Interviewer: The target is the recombination enhancement function protein from Rhodobacterales: MTLTRRKPLARTGRLKPVSDKRRAYWNSPEGKAGLEHMRRVRELPCVICQRWGFVQTSPSEAHHAIHGRYSARKAPDTATLPLCCEHHRESNDPAKIALHANPSRWKREYGMDTDFLPIVADLLAGQMTPIKEGE

The starting design is a 69-residue minibinder: GPPAFRVPIIWMPAPGRWSLLYFDYRTGEYVRLRFTRRELRDFFRRNRGKYEARSDDQRRFIRRLIAEQ

The two are predicted to dock like this:
Amino acid sequence: MTLTRRKPLARTGRLKPVSDKRRAYWNSPEGKAGLEHMRRVRELPCVICQRWGFVQTSPSEAHHAIHGRYSARKAPDTATLPLCCEHHRESNDPAKIALHANPSRWKREYGMDTDFLPIVADLLAGQMTPIKEGE
Amino acid sequence: GPPAFRVPIIWMPAPGRWSLLYFDYRTGEYVRLRFTRRELRDFFRRNRGKYEARSDDQRRFIRRLIAEQ
Repeated sequence: MTLTRRKPLARTGRLKPVSDKRRAYWNSPEGKAGLEHMRRVRELPCVICQRWGFVQTSPSEAHHAIHGRYSARKAPDTATLPLCCEHHRESNDPAKIALHANPSRWKREYGMDTDFLPIVADLLAGQMTPIKEGE
Repeated sequence: GPPAFRVPIIWMPAPGRWSLLYFDYRTGEYVRLRFTRRELRDFFRRNRGKYEARSDDQRRFIRRLIAEQ
């Protein structure tokens, strides 16, 4: 089934807006928790920039983990981590490796993406970095 | 003299909006501040010689930022 936006007969076609399974998921407690988790992940600093001390020059994206236990199964929305564009999709900075552009080099240089999931959990819990409102 | 704070993270959570997380050596606490790019520049200008950058990437970024305009 191709994911296509539904259109009325004049402005929308006869397309399924979303599958019944996907709609049921989004309405479920699990789906709502997953969407909220990803929203919060996008507000966290990129885990690569944080760990290696890069300045992060693009907003974080919620990357579904693909290594380890997720190499053979799809990661749930709660197994997502923050990556900036340069470490996730594409980079014009030769010092930064984008996962989707060079997955083997990314893994070699940064390790397994699943290794960051406990760090994300700690950040979301507020236990790793106290926040003091600014001057 | 010794630095007053260490900069572990500089990041842009949204276009034109910057966050700075630094460790204050006097208080032993992390502090998160939110800035426009101009405010971030002015912060580092005011604090020349008082901070320790975490990486060469941060040093280069701050150096370029301070020189803007």

Where do they meet?

Designer: Mainly along the target's loop from G53 to P59, with its P45 and Q50 nearby and its C-terminal tail to one side. The binder's first strand pairs with that loop through backbone hydrogen bonds from I10 and M12 to target Q56. The binder's R54, S55 and second helix also line the loop. All structures and binding effects here are computed predictions, not measurements.

Interviewer: Each candidate mutates the baseline, the best binder so far. Is binding lower or higher after V31->A + L33->R?

Designer: Much lower, the prediction says. In the binder's third strand, V31 rests against target K132 and L33 against target G134. The mutations shrink one nonpolar side chain and put a charge on the other, but the candidate has no reliable placement, so I can't say what replaces those contacts.

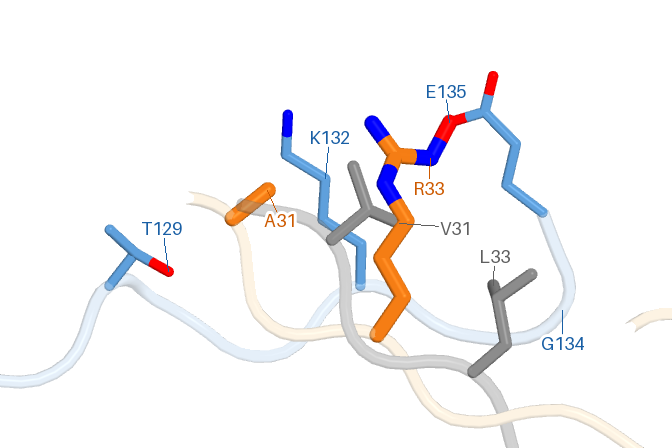
V31->A + L33->R near target K132 and G134, with old side chains gray, new ones orange and target residues blue. Only one of the repeated predictions is pictured each time, with dashes for its possible hydrogen bonds; the description keeps to bonds found in a majority of the models.

Interviewer: Does W18->K + R54->I + S55->Q strengthen or weaken the complex?

Designer: It is predicted to weaken it greatly. In the baseline, W18 on the second strand covers target V55 and T57, while binder R54 and S55 hydrogen-bond to the backbone of target Q50, R51 and G53. With all three changed, no trustworthy pose emerges, and the blame can't be divided.

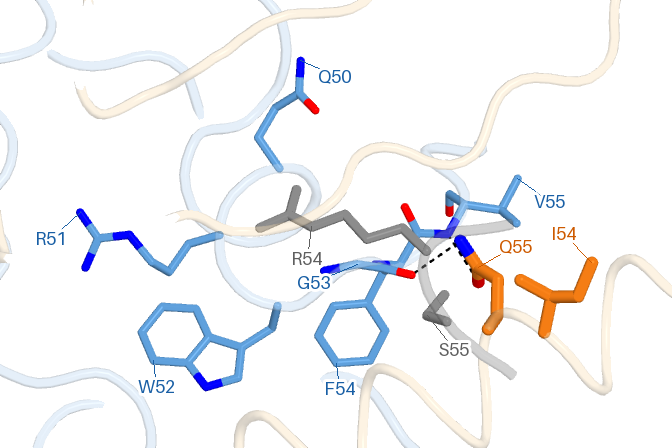
R54->I + S55->Q beside target Q50, R51 and G53.

Interviewer: Would Y25->R + R34->E leave it binding any differently?

Designer: Yes, more strongly in the prediction, so this becomes the baseline. Neither position, one in a loop and one in the third strand, holds a steady target contact before or after. Binder Y30 and L33 even lose their contacts with the target's tail. The contacts don't explain this gain.

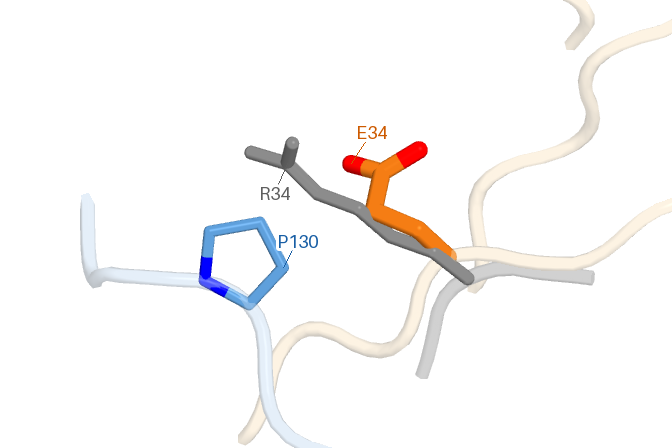
R34->E with target P130.

Interviewer: Is binding lower or higher with M12->Q + L33->M?

Designer: Predicted binding is lower. Binder Q12 keeps the backbone bond to target Q56 but loses methionine's contact with target T57. Binder W18 also leaves that threonine, and R54 loses its bond to target R51. Position 33 has no steady contact either way, so I suspect the more polar glutamine, though it isn't isolated.

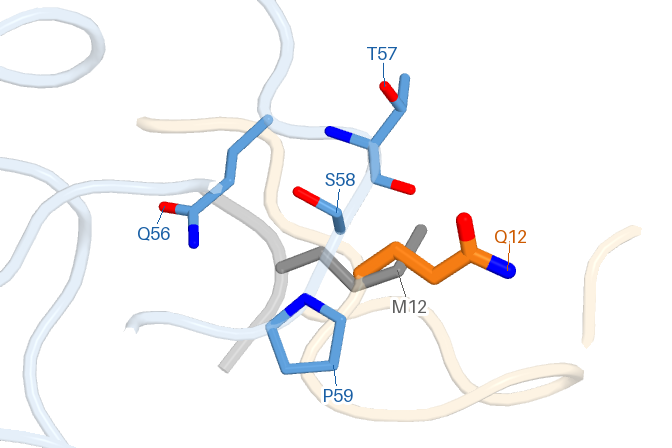
M12->Q beside target Q56, T57 and P59.

Interviewer: Does M12->K + R54->Q strengthen or weaken the complex?

Designer: It weakens the modelled complex sharply. Binder K12 retains the contacts with target Q56 and T57, but adds a charge there. The shorter binder Q54 only grazes the target, losing arginine's bonds to the backbone of target Q50 and R51. The pose shifts, bringing binder R32 against target I131. Either mutation could be responsible.

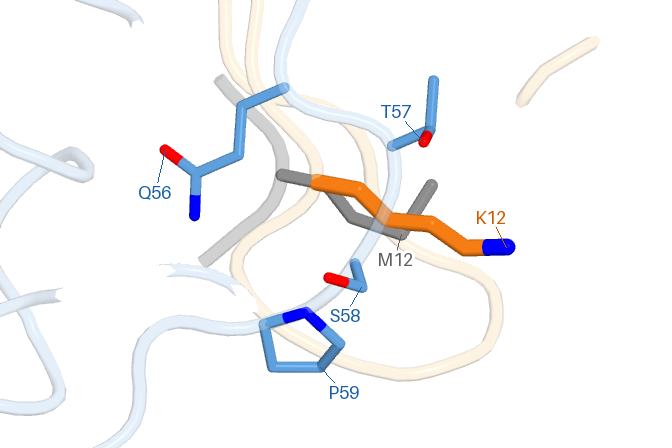
M12->K along target Q56 to P59.

Interviewer: Would P2->R + I9->L change how well it binds?

Designer: Yes, it is expected to bind more strongly, and both mutations carry forward. Position 2, in a loop, has no steady contact with either residue. On the first strand, L9 sits against target P45 and Q50 just as isoleucine does. Leucine's different branching may fit better, but the contacts don't settle which mutation helps.

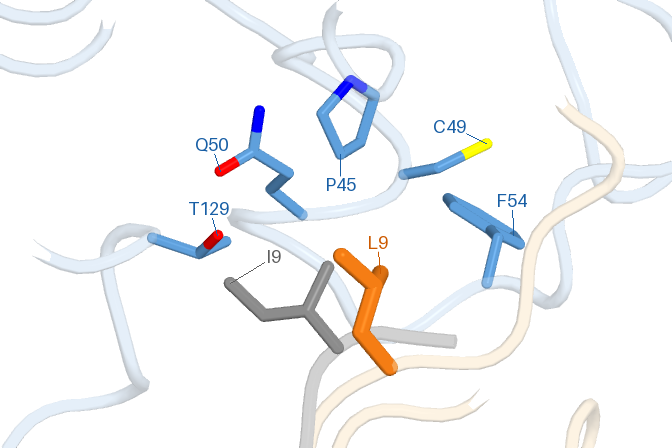
I9->L near target P45, C49 and Q50.

Interviewer: Is binding lower or higher after L9->A + W18->F?

Designer: Lower, as computed. Both side chains shrink. Binder A9 gives up target P45 and Q50 and touches target I131 instead, while binder F18 leaves target V55 and T57 and merely brushes Q56. Binder M12, L21 and F61 pick up contacts, but these apparently don't make up for the lost nonpolar bulk.

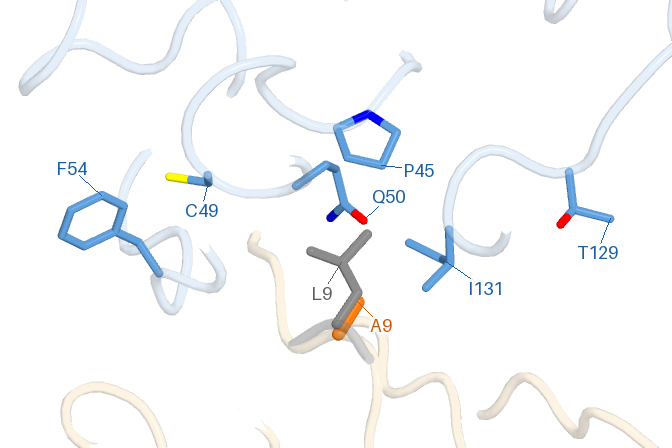
L9->A with target P45, Q50 and I131.

Interviewer: Does D57->Y + F61->R strengthen or weaken the complex?

Designer: The prediction has it far weaker, with no dependable pose. Both sit in the binder's second helix. D57 lies against target F54 and hydrogen-bonds to the backbone of target V55, while F61 covers that valine's side chain. Tyrosine probably can't reproduce aspartate's short bond, and arginine is a less natural partner for valine.

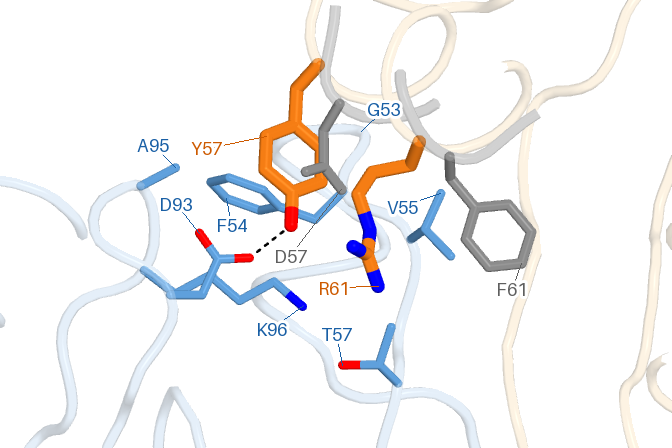
D57->Y + F61->R around target F54, V55 and D93.

Interviewer: Binder D57 sits near a like charge, target D93. Would S55->R + D57->L bind any differently?

Designer: Yes, far more weakly by prediction, and the binder can't be placed with confidence. Leucine removes that repulsion but has no side-chain group to bond with the target's V55 backbone. Arginine replaces a small serine bonded to target G53, where it may not fit.

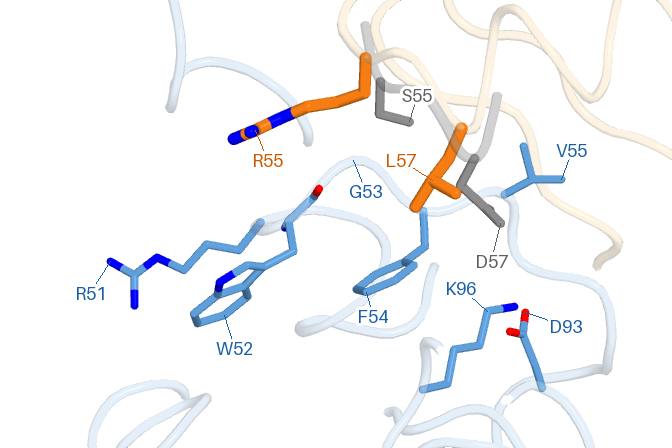
S55->R + D57->L near target G53, F54 and V55.

Interviewer: Is binding lower or higher with L9->F + W11->Y?

Designer: Computed binding is much lower. Binder F9 keeps target P45 and Q50 and adds C49, whereas binder Y11, on the same strand, keeps target Q56 but loses P45. Tryptophan's broad ring may be needed to cover that proline, or phenylalanine may be too bulky. An added contact doesn't guarantee a gain.

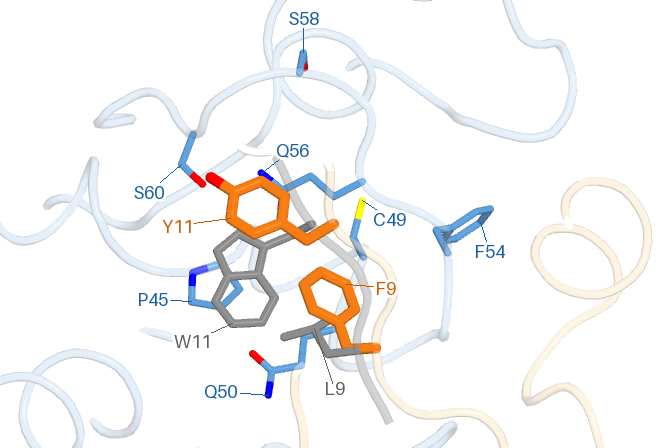
L9->F + W11->Y with target P45, C49, Q50 and Q56.

Interviewer: Does M12->Q + F23->Y + Y30->R strengthen or weaken the complex?

Designer: It weakens it in the model. This time binder Q12 keeps target Q56 and T57 and adds a hydrogen bond to the T57 backbone. Binder Y23, on the second strand, gains target E133, and position 30 only skims the tail with either residue. The contacts don't account for the drop, although glutamine at 12 again accompanies one.

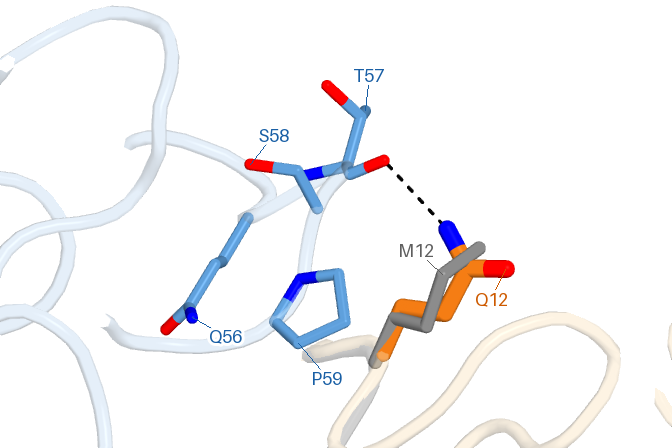
M12->Q next to target Q56 and T57.

Interviewer: Would P8->V + L9->K + F61->Y make any difference?

Designer: Yes, binding is predicted to be far weaker. Binder position 8 trades target I131 for E133, and Y61 keeps target V55 while adding T57. Binder K9 hardly reaches target P45 and Q50, W11 loses that proline, and R54 loses target R51 and G53. A charge in leucine's nonpolar spot plausibly unsettles its neighbours, though the other mutations may contribute.

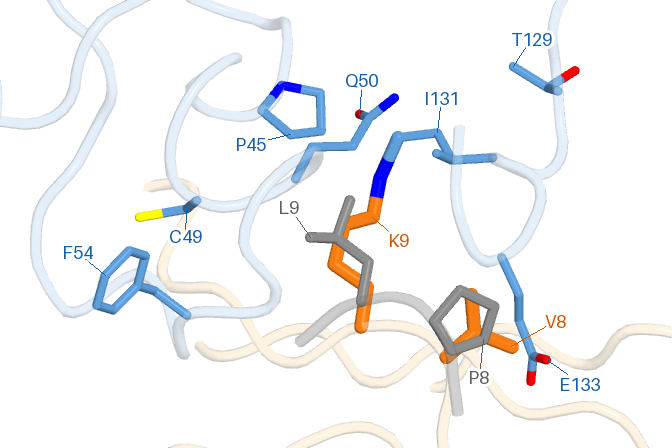
P8->V + L9->K near target P45, Q50, I131 and E133.

Interviewer: Is binding lower or higher after V7->I + P8->L + P13->E?

Designer: Higher in the prediction, making this the new baseline. All three lie in the binder's first strand. L8 keeps target I131 and adds E133, position 7 still has no steady contact, and 13 still just grazes target P59. Binder M12 gains that proline, while W18 loses target V55. Replacing prolines may let the strand settle better, but no single mutation can take the credit.

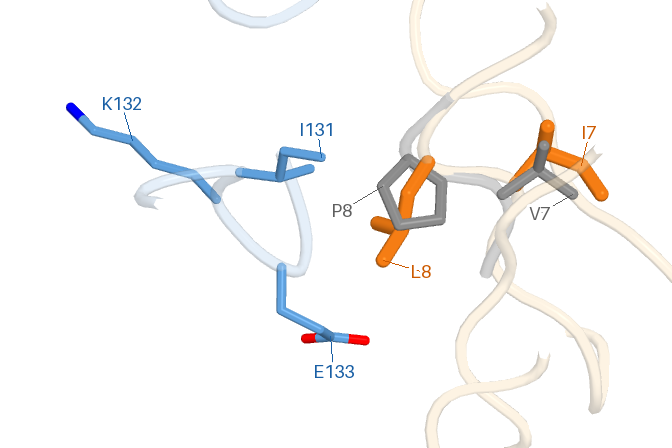
V7->I + P8->L beside target I131, K132 and E133.

Interviewer: Does M12->N + D57->F + Q58->Y strengthen or weaken the complex?

Designer: It is expected to weaken it severely, and no credible pose remains. In the baseline, binder M12 stretches along target T57 to P59, D57 bonds to the target's V55 backbone, and Q58 leans on that valine. A short polar residue and two large rings probably disturb both ends of this arrangement.

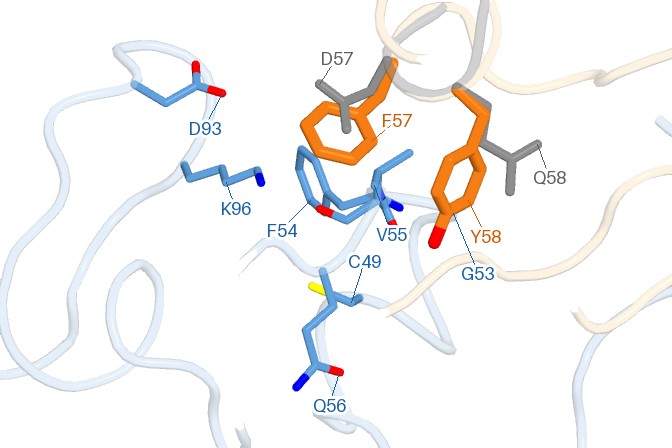
D57->F + Q58->Y, laid onto the earlier design's pose, near target F54, V55 and Q56.

Interviewer: Would I10->F + D57->L leave it binding any differently?

Designer: Yes, much more weakly according to the model, again without a reliable placement. Binder I10 rests against target V55 and pairs with the target's Q56 backbone. Phenylalanine could crowd that pairing, while leucine at 57 again can't supply aspartate's hydrogen bond.

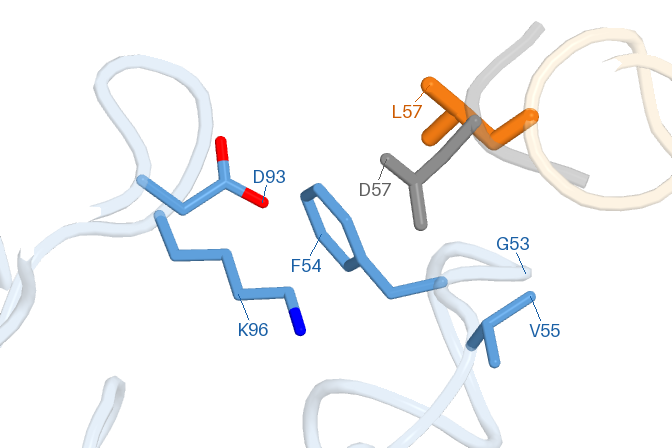
D57->L with target F54, V55 and D93.

Interviewer: Is binding lower or higher with L8->R + D57->L?

Designer: Predicted binding is lower. Here there is a pose to read: binder L57 still touches target F54 and escapes the repulsion from target D93, but the bond to target V55 is gone. Binder R8 leaves target I131 and E133, only brushing K132 and E135. Binder L9 also loses target I131, and S55 its close fit against target G53. Aspartate's bond seems worth the nearby like charge, though D57 never changes alone.

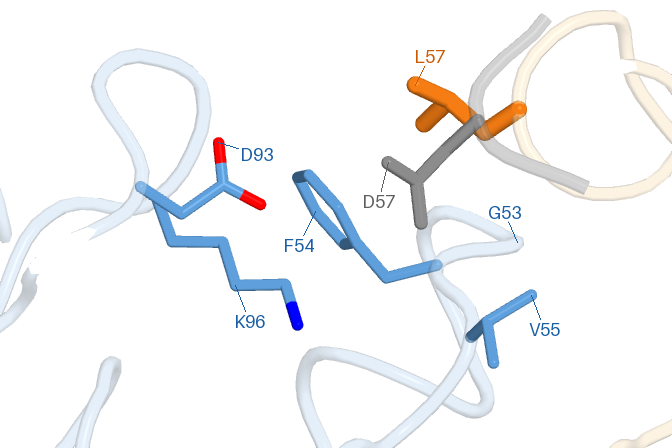
D57->L near target G53, F54, V55 and D93.

Interviewer: Does R54->K + S55->T + F61->W strengthen or weaken the complex?

Designer: Neither, as far as the prediction goes, so the baseline stays. Binder T55 preserves serine's hydroxyl and its bond to target G53, and W61 still covers target V55. Binder K54 drops arginine's contacts, including the bonds to target Q50 and R51, and touches target E133 instead. Binder L8 and L9 lose target I131. Arginine's bonds therefore look dispensable, at least in this combination.

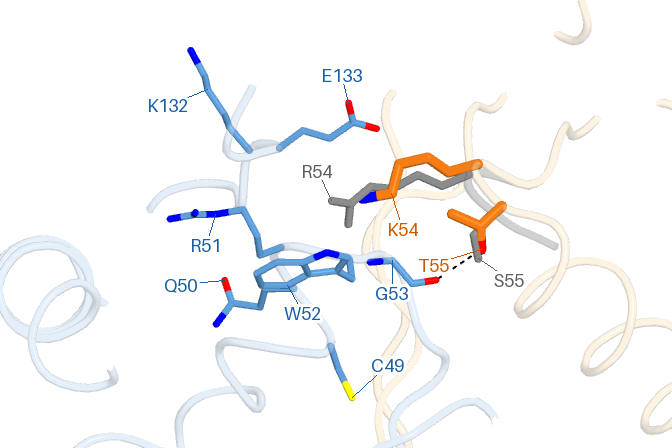
R54->K + S55->T with target Q50, R51, G53 and E133.

Interviewer: Would E13->D + P15->K change the binding?

Designer: No, predicted binding is essentially the same, and the baseline is kept. Binder D13 grazes target P59 as glutamate does, K15 in the following loop loses proline's faint touch there, and Y30 gains target P130. These positions seem too peripheral to matter much.

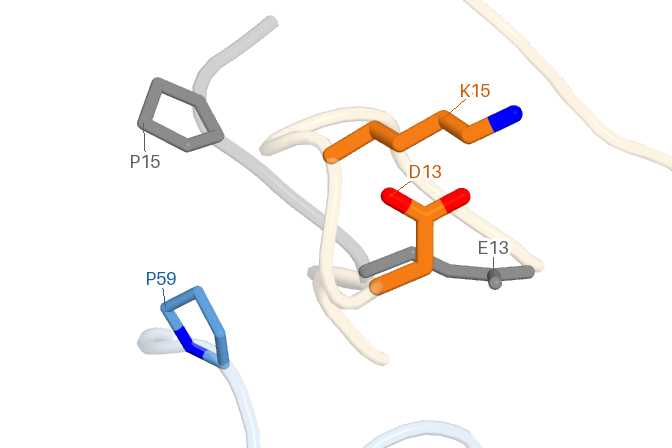
E13->D + P15->K beside target P59.

Interviewer: Which design comes out best overall?

Designer: The one carrying P2->R + V7->I + P8->L + I9->L + P13->E + Y25->R + R34->E. It is predicted to bind far better than the start, with a confidently modelled interface in which binder R25 now forms a salt bridge with target E133.

Its sequence is: GRPAFRILLIWMEAPGRWSLLYFDRRTGEYVRLEFTRRELRDFFRRNRGKYEARSDDQRRFIRRLIAEQ

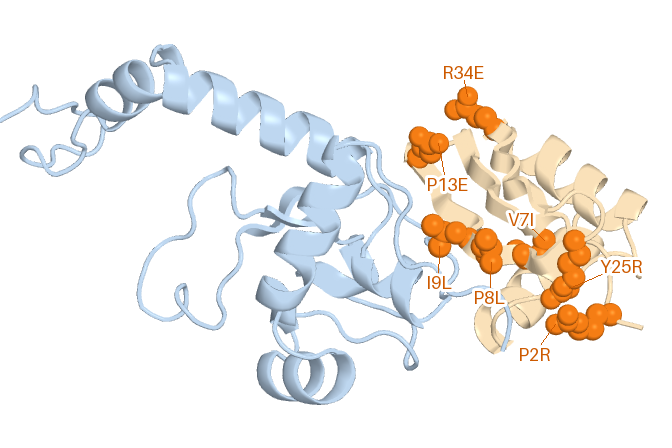
The whole final complex, with the target pale blue, the binder pale orange and side chains that differ from the start as orange spheres.

Interviewer: So what does this target want from a binder?

Designer: The predictions favor a strand that pairs with target Q56 through binder positions 10 and 12 and carries mostly nonpolar side chains. That means leucine at 8 against target I131, a medium aliphatic residue at 9 and tryptophan at 11 over target P45, isoleucine at 10 against target V55, and methionine at 12 along target T57 to P59, with binder W18 beside it.

Across the same target loop, they favor a small hydroxyl residue at binder 55 for target G53, aspartate at 57 for the target's V55 backbone, and an aromatic at 61 over that valine. Binder 54 appears to accept arginine or lysine.

They argue against polar replacements at 12, tiny, charged or aromatic residues at 9, and trading the aspartate at 57 for a hydrophobic residue. Since every candidate combines mutations, each of these preferences remains an inference.